Reading a binder against a methyltransferase, one variant at a time

The target is a putative S-adenosylmethionine-dependent methyltransferase from Candidatus Nanopelagicus hibericus, and the sequence shown may be one domain of it. Enzymes of this family typically move a methyl group from S-adenosylmethionine to another molecule.

Target sequence: MFLGHIKWRSNNYRPPSPYSIKKKILQNNAFPNVGWIETGTYLGETTKFLSKKYSSVITVEPSRPHFNYVSKRFKKISNVRVINATSENSFSELLGNSKDELNIYLDGHYSGDGTFGENKITPVKEELDSIEKSLARFKKLFVAIDDFRVFANYDSAYPSRYYLIDFCKRNNLIWNIEQDIFMFWKK

The site mixes several surfaces. K7, K22, K23, K72, R73 and R149 supply positive charge, while E45, D107, D113, D146 and D147 supply negative charge. Between them lie Y19, Y42, P65, H66 and Y69, which offer rings and flatter surface.

The binder is a 68-residue minibinder, mostly helical.

Starting design: MRTREEDERLDRVHRRIVREFGEEMLTEILDFLFDNDVDPGDLRDFGERNPNLTREDLRRWMREHRRR

Computed backbone of the complex, before any changes:
């Protein structure tokens, strides 16, 4: 907490923000007492936070070593389910099997060793397509997309910021941005 | 505690370990970190300080950080 927060303060509170600040943003904006689907478990810091505050967390991690790590970490935490899959191969089914009130955290990072271009792949377009197809089923939906700063208008690997705003407009969704997190709601 | 930049640095070390030594090696290291309550940031710092890291260096590092 202290080192990351001190660095963030010294950068005039500009993104990227510490995970403690990101967790607060999620908690302040998500529907209370509603379960989560998280893409991109990694080492499970956000997953653990969500598991303590919400009814359930389903989290997806494609990396075998990280999946093994978090499976051990959450073995005794009964409201967390860790899935070793890509979001492309699992997310649509997870949406279809969820309750009609849901919080979603999209933090699936590109994988591989590339820095730009074709090696820097994000599943966010596919995830948004799946959400759009299921949208009518939800009575309450909150979605947070991390790393908004990388959604440049000219980045070939990521959709533009206009793509995210246009998605919300065509679906009559309320949206907002806090720090580096793009968020939207169906209420 | 950690920022996104710190996690990106850690992930670069993880990807380097996989690239050079395989997924099994990263699995072994992550199991070690969990079992011995070692901060993942300590591995990040070790990897960054050692650009010519070998499998033996990693195994020695793990022995040195083992909990009693």
């Amino acid at each position: 907490m202290f080192l990351g927060h001190i660095k963030w303060r010294s950068n005039n509170y500009r993104p990227p923000s510490p995970y403690s600040i990101k967790k607060k943003i999620l908690q302040n904006n998500a529907f209370p007492n509603v379960g989560w689907i998280e893409t991109g478990t990694y080492l499970g810091e956000t997953t653990k936070f969500l598991s303590k505050k919400y009814s359930s967390v389903i989290t997806v991690e494609p990396s075998r070593p990280h999946f093994n790590y978090v499976s051990k970490r959450f073995k005794k935490i009964s409201n967390v389910r860790v899935i070793n899959a890509t979001s492309e191969n699992s997310f649509s089914e997870l949406l279809g099997n969820s309750k009609d009130e849901l919080n979603i955290y999209l933090d699936g990072h590109y994988s591989g060793d590339g820095t730009f271009g074709e090696n820097k792949i994000t599943p966010v377009k596919e995830e948004l397509d799946s959400i759009e197809k299921s949208l009518a089923r939800f009575k309450k939906l909150f979605v947070a997309i991390d790393d908004f700063r990388v959604f440049a208008n000219y980045d070939s690997a990521y959709p533009s910021r206009y793509y995210l705003i246009d998605f919300c407009k065509r679906n009559n969704l309320i949206w907002n941005i806090e720090q580096d997190i793009f968020m939207f709601w169906k209420k | 505690m950690r920022t996104r930049e710190e996690d990106e640095r850690l992930d670069r070390v993880h990807r380097r370990i996989v690239r050079e030594f395989g997924e099994e090696m990263l699995t072994e290291i992550l199991d070690f970190l969990f079992d011995n309550d070692v901060d993942p940031g300590d591995l990040r710092d070790f990897g960054e300080r050692n650009p010519n890291l070998t499998r033996e260096d990693l195994r020695r590092w793990m022995r040195e950080h083992r909990r009693r």

Its first helix runs past Y19, Y42 and the target's acids. Its second helix lies over P65, H66, Y69 and K72. All structures and outcomes here are computed, not measured, so a laboratory test could disagree with them. Each variant is compared with the current lead, which at first is the starting design.

How would binding to the target shift if the binder took on E5D + D7F?

Prediction: it weakens, and the current lead stays. In the lead, E5 on the first helix forms a salt bridge with the target's K7, and D5 keeps it. D7 hydrogen-bonds to the target's Y19 and packs against it; F7 gives that up and packs on Y42 and Y110 instead. Binder H14 also gains contacts with Y42 and L43. Perhaps the added ring contact does not repay the lost polar one, though the two mutations are not tested apart.

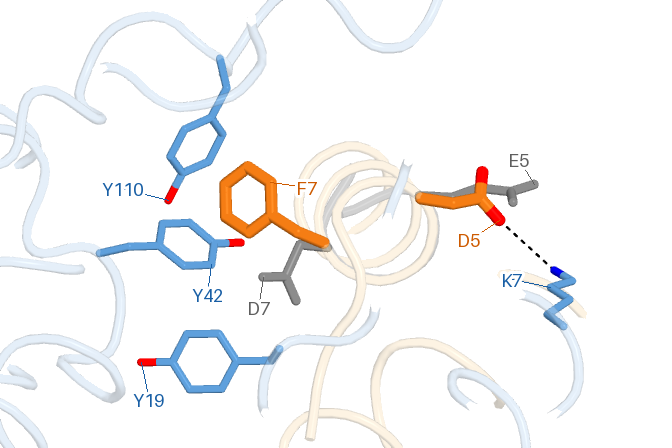
Close-up of E5D and D7F, with the old side chains in gray, the new ones in orange and target residues K7, Y19, Y42 and Y110 in blue. These views use one predicted model apiece and draw its polar contacts as dashes; the discussion ignores those that don't recur across predictions.

Does the L30T + D31S + F34N variant bind the target less well than the current lead?

Prediction: yes, far less well, so the lead is unchanged. All three positions sit on the second helix. L30 packs on the target's P65, H66 and Y69, D31 pairs with K72, and F34 covers Y69, K72 and R73. With the mutations, the model no longer places the binder reliably. A likely reason is that small or polar side chains replace two large nonpolar ones, but the share of each mutation is unknown.

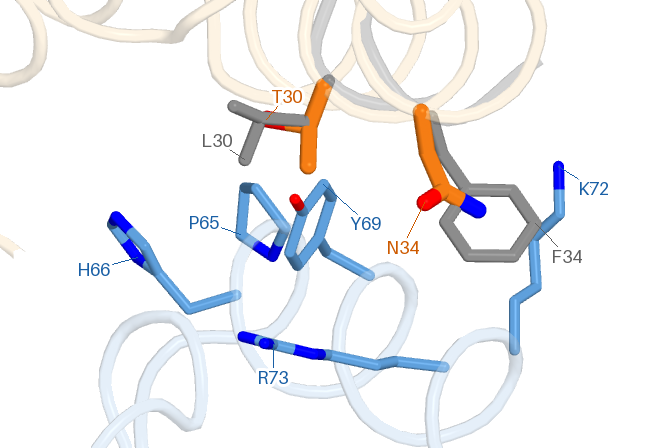
Close-up of L30T and F34N, laid onto the earlier design's pose, with target residues P65, H66, Y69, K72 and R73.

Judge the E5D + H14L + F34H variant: does binding to the target drop?

Prediction: yes, it drops a long way, and the current lead stays. Before the change, E5 pairs with the target's K7, H14 hydrogen-bonds to H66 and packs on it, and F34 covers Y69, K72 and R73. Afterwards no dependable placement remains to compare. L14 cannot make a side-chain hydrogen bond to H66, which may contribute, but nothing here separates the three mutations.

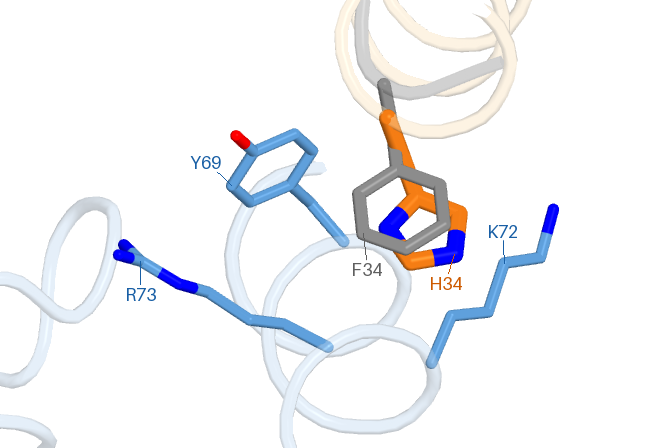
Close-up of F34H, with target residues Y69, K72 and R73.

I'm deciding whether to order the D11R + T27N variant of this binder. Does it bind the target better or worse than the current lead?

Prediction: better, and this variant becomes the current lead. On the first helix, position 11 keeps both its packing on the target's Y42 and its backbone hydrogen bond to that residue. On the second helix, T27 only grazes P65 and N68, whereas N27 packs on P65 and hydrogen-bonds to N68. Binder H14 also reaches Y42, while R2 loses its backbone pairing with Y19. The amide of N27 plausibly suits polar N68, but the gain belongs to the pair.

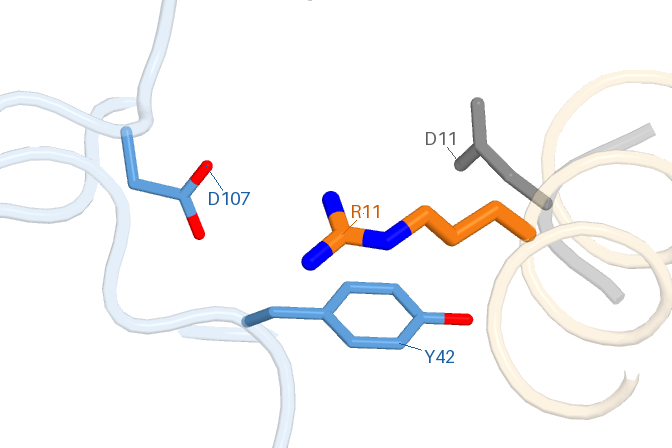
Close-up of D11R, with target residues Y42 and D107.

Assuming the D7L + D31I variant were built, would it beat the current lead at binding the target?

Prediction: probably not; it falls far short, and the lead stays. In this lead D7 makes only light contact with the target's Y42, while D31 forms a salt bridge with K72. The variant has no trustworthy placement. I31 offers neither charge nor a polar group to K72, a plausible part of the loss, though D7L may matter too.

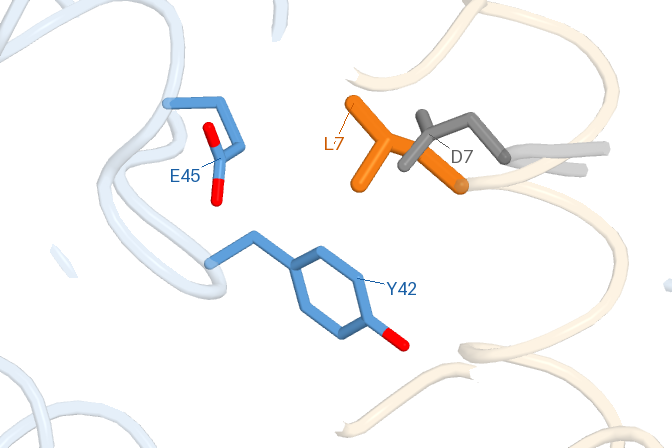
Close-up of D7L, with target residues Y42 and E45.

How would binding to the target shift if the binder took on R2H + R4H + N27D?

Prediction: it barely shifts, and the current lead is kept. R2 gives up a salt bridge with the target's E45, and H2 pairs with Y19 through the backbone. R4 gives up salt bridges with D146 and D147, and H4 hydrogen-bonds to K22 and D147. D27 keeps the packing on P65 and the bond to N68, and adds a salt bridge with R64. The new polar contacts may offset the lost ones.

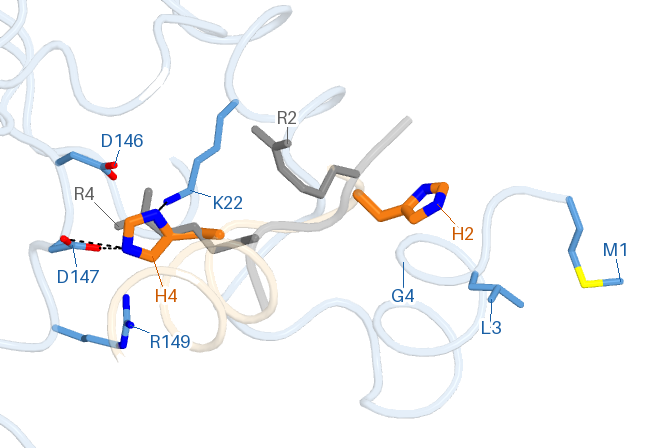
Close-up of R2H and R4H, with target residues M1, L3, G4, K22, D146, D147 and R149.

Does the E8V + L30V variant bind the target less well than the current lead?

Prediction: yes, far less well, and the lead does not change. E8 packs on the target's Y110 but sits near D147, a like charge. L30 packs on P65, H66 and Y69. Once both are valine, the binder's position becomes unreliable. Valine is smaller than leucine, so V30 may fill that surface less completely; the effect of E8V cannot be split off.

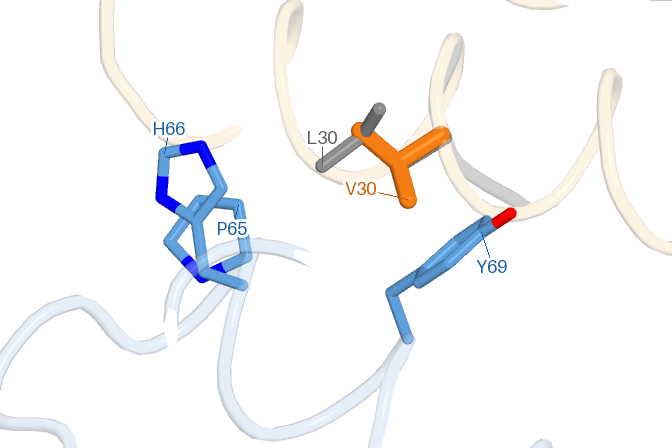
Close-up of L30V, laid onto the earlier design's pose, with target residues P65, H66 and Y69.

Judge the R4H + L10I + F34E variant: does binding to the target drop?

Prediction: yes, it drops sharply, and the current lead remains. H4 loses the salt bridges with the target's D146 and D147 and packs on P16. I10 touches Y42 and L43 as lightly as L10 did. E34 still contacts Y69, K72 and R73, but binder H14 loses Y42. Swapping an aromatic ring for an acid beside Y69 may hurt, yet these contacts do not explain so large a fall.

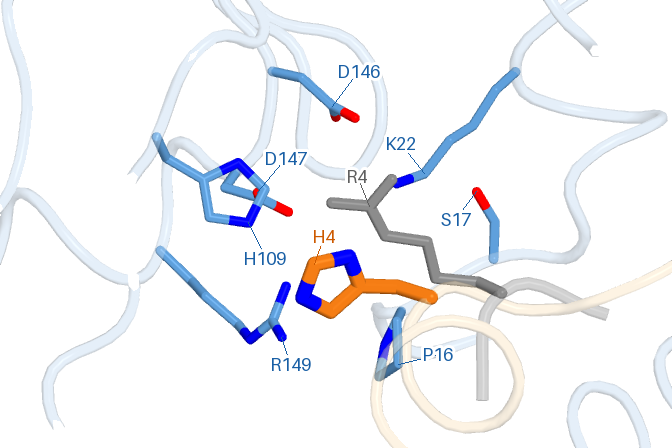
Close-up of R4H, with target residues P16, S17, K22, H109, D146, D147 and R149.

I'm deciding whether to order the E8D + E23V + D31Y variant of this binder. Does it bind the target better or worse than the current lead?

Prediction: much worse, so the lead stays. E8 packs on the target's Y110, E23 packs on P65, and D31 pairs with K72. None of these contacts can be confirmed in the variant, whose placement is uncertain. Y31 lacks the negative charge that answers K72, which may be part of the problem. Three mutations at once leave the main cause open.

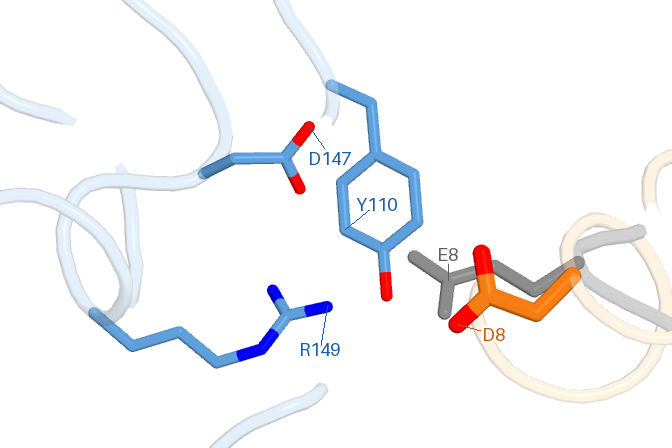
Close-up of E8D, laid onto the earlier design's pose, with target residues Y110, D147 and R149.

Assuming the M1I + R4Q variant were built, would it beat the current lead at binding the target?

Prediction: probably not; the two come out about even, and the lead is kept. Binder M1 packs on the target's K23, while I1 packs on F2. R4 trades its salt bridges with D146 and D147 for Q4's packing on P16 and hydrogen bonds to K22 and D147. Q4 also removes a positive charge near R149, which may help balance the lost pairing.

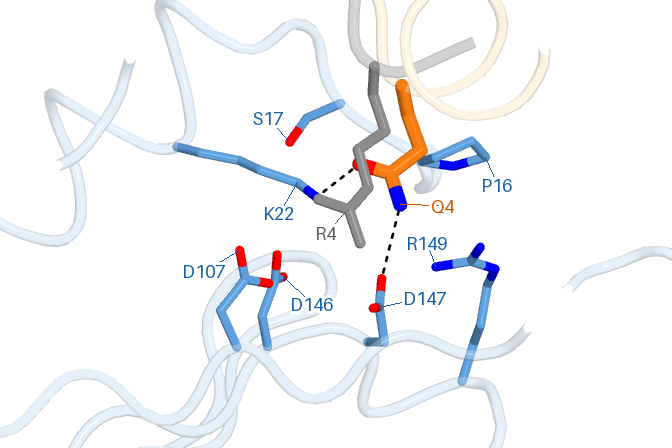
Close-up of R4Q, with target residues P16, S17, K22, D107, D146, D147 and R149.

How would binding to the target shift if the binder took on M1E + H14E + F34H?

Prediction: it strengthens, and this variant becomes the current lead. E1 forms a salt bridge with the target's K23, and it packs on and pairs by backbone with the target's M1. E14 keeps hydrogen bonds to Y42 and H66 but no longer packs on L43 or H66. H34 still covers Y69 and K72, without R73. Elsewhere, R4 gains a salt bridge with D107. An acid facing K23 is a sensible charge match, but the improvement belongs to the whole set.

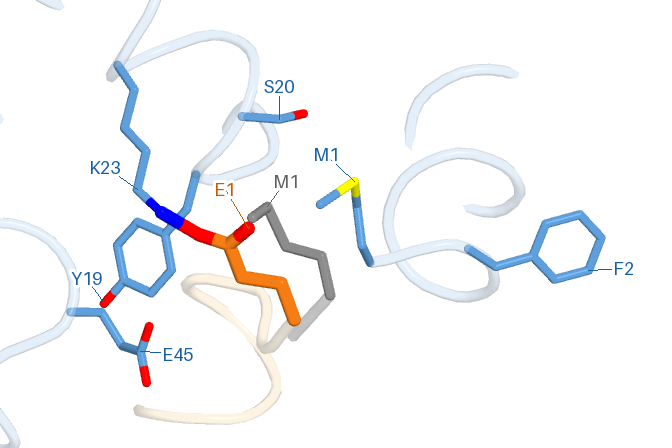
Close-up of M1E, with target residues M1, F2, Y19, S20, K23 and E45.

Does the R2Q + E5L variant bind the target less well than the current lead?

Prediction: no, about as well, and the lead stays in place. R2 loses its salt bridge with the target's E45, while Q2 packs on Y19 and pairs with its backbone. E5 loses its salt bridge with K7, while L5 packs on P16. New contacts nearby may make up for the missing charge pairs.

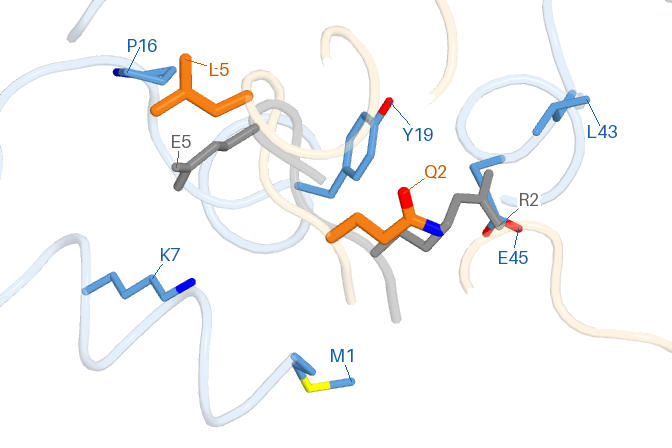
Close-up of R2Q and E5L, with target residues M1, K7, P16, Y19, L43 and E45.

Judge the E5D + D31S + D42A variant: does binding to the target drop?

Prediction: no, it holds steady, and the current lead is retained. D5 keeps the salt bridge with the target's K7. S31 replaces a salt bridge to K72 with a hydrogen bond. Position 42, on the third helix, has no lasting target contact before or after. Binder E23 and E24 both gain salt bridges with R64. S31's remaining polar link to K72 may be enough here.

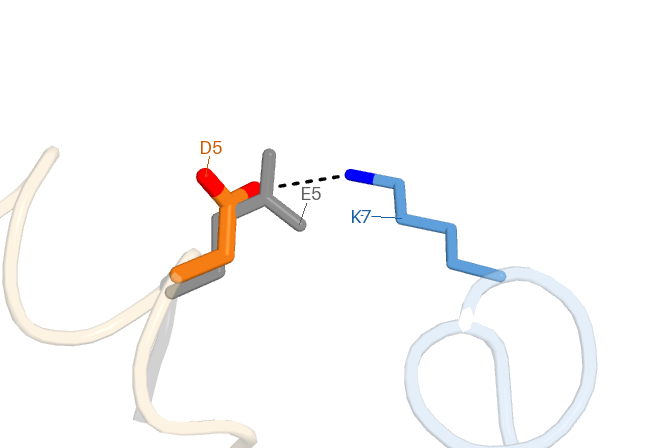
Close-up of E5D, with target residue K7.

I'm deciding whether to order the E23M + L30N variant of this binder. Does it bind the target better or worse than the current lead?

Prediction: far worse, and the lead is unchanged. E23 packs on the target's P65, and L30 on P65, H66 and Y69. The variant is not placed with any certainty. N30 puts a polar group where a nonpolar side chain had been, a reasonable suspect, but E23M is not tested alone.

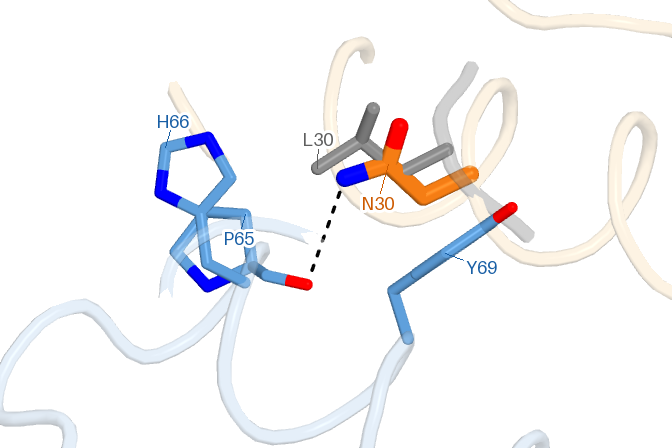
Close-up of L30N, with target residues P65, H66 and Y69.

Assuming the R12N + L30V variant were built, would it beat the current lead at binding the target?

Prediction: probably not; it falls far short, and the lead stays. R12 lightly touches the target's D113, while L30 has the broader contact with P65, H66 and Y69. The model again loses a reliable placement. The smaller V30 is the likelier weak point, given how little R12 touches, but that remains an inference.

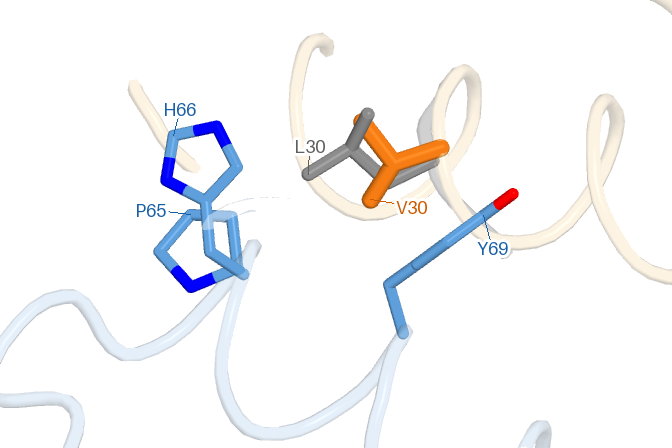
Close-up of L30V, with target residues P65, H66 and Y69.

How would binding to the target shift if the binder took on R11D + E14H + H34F, restoring the starting residues at all three positions?

Prediction: it weakens greatly, and the current lead stays. D11 still packs on the target's Y42 and gains a backbone hydrogen bond to it. H14 keeps H66 but loses Y42, and F34 regains R73. Elsewhere, R2 loses E45 and E5 loses its packing on K7. The lost polar contacts may contribute, but they do not fully account for the size of the drop.

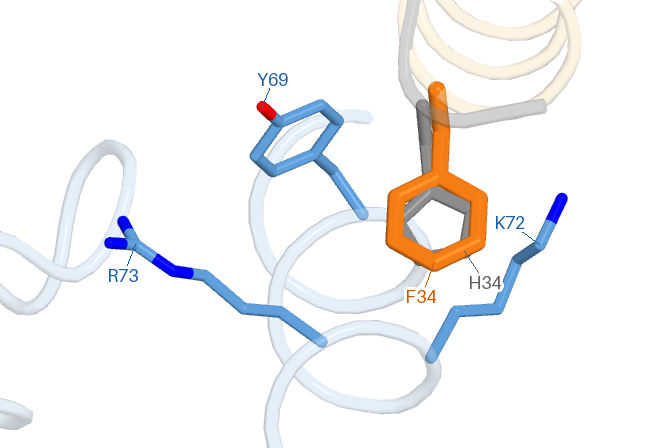
Close-up of H34F, with target residues Y69, K72 and R73.

Does the R15Q + D35N variant bind the target less well than the current lead?

Prediction: no, just about as well, and the lead is kept. R15 loses its salt bridge with the target's D113, and Q15 only brushes D113 and T115. D35 loses its salt bridge with K72, and N35 has no lasting contact. Binder E5 also stops packing on K7. D31 is another acid that pairs with K72, which may be why D35 can be spared.

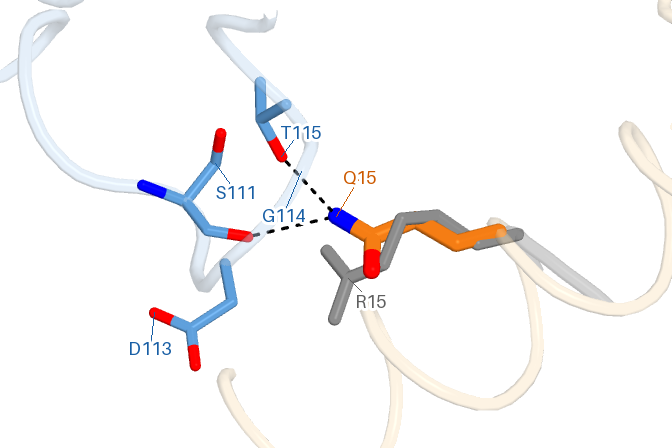
Close-up of R15Q, with target residues S111, D113, G114 and T115.

Judge the R15L + L26I variant: does binding to the target drop?

Prediction: yes, it drops, and the current lead stays. L15 gives up the salt bridge with the target's D113 and packs on F116. I26 keeps L26's packing on P65. Farther away, E1 loses K23 and R4 loses P16. A nonpolar side chain may suit the surroundings of D113 poorly, though L26I shares the result.

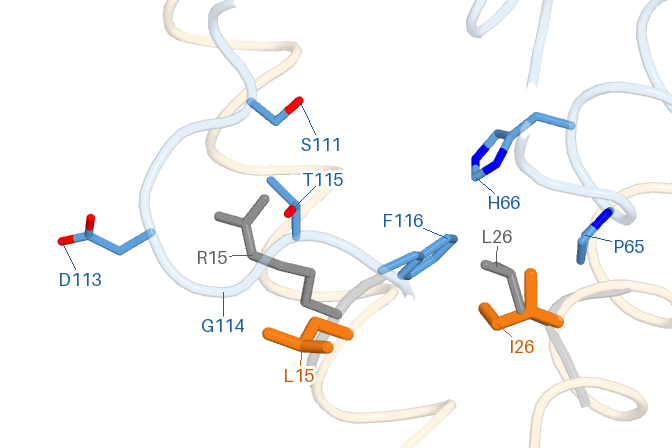
Close-up of R15L and L26I, with target residues P65, H66, S111, D113, G114, T115 and F116.

The best design overall carries M1E, D11R, H14E, T27N and F34H, and it is predicted to bind far better than the starting design.

Final sequence: ERTREEDERLRRVERRIVREFGEEMLNEILDFLHDNDVDPGDLRDFGERNPNLTREDLRRWMREHRRR

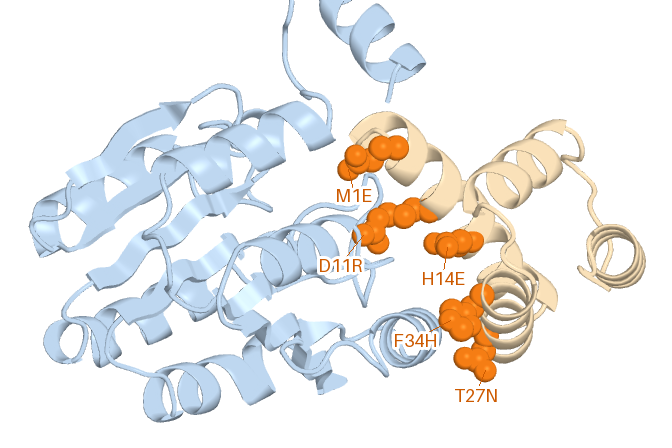
The whole final complex, with the target in pale blue, the binder in pale orange and the side chains that differ from the start as orange spheres.

What does this target want from a binder? The predictions favor a second helix with leucine at position 30, against the target's P65, H66 and Y69. Threonine, valine and asparagine there all appear in variants that fall far behind, though always with other mutations. Next to it, position 31 should offer K72 a charged or polar partner: aspartate works and serine holds, while isoleucine and tyrosine appear only in poor combinations. N27 suits P65 and N68, and aspartate is tolerated there.

Position 34 depends on its surroundings. Phenylalanine and histidine each serve in a lead, yet each also appears in a failed combination. Asparagine and glutamate appear only in failures, so an aromatic side chain is the safer choice.

On the first helix, the final lead uses R11 and E14 around Y42, with E14 also reaching H66. D7 is best left alone, since both nonpolar replacements come with losses. Position 4 can be arginine, histidine or glutamine, all able to meet the nearby acids. Position 15 favors a polar side chain near D113: arginine and glutamine hold, while leucine comes with a loss. At the start of the chain, E1 matches K23.

Positions 2, 5 and 35 tolerate the changes tried in the later leads, so their salt bridges look helpful but replaceable. Positions 8 and 23 change only within failed combinations, so their own importance stays open. Above all, the predictions advise against shrinking L30 or making it polar, and against leaving K72 without a polar partner at position 31.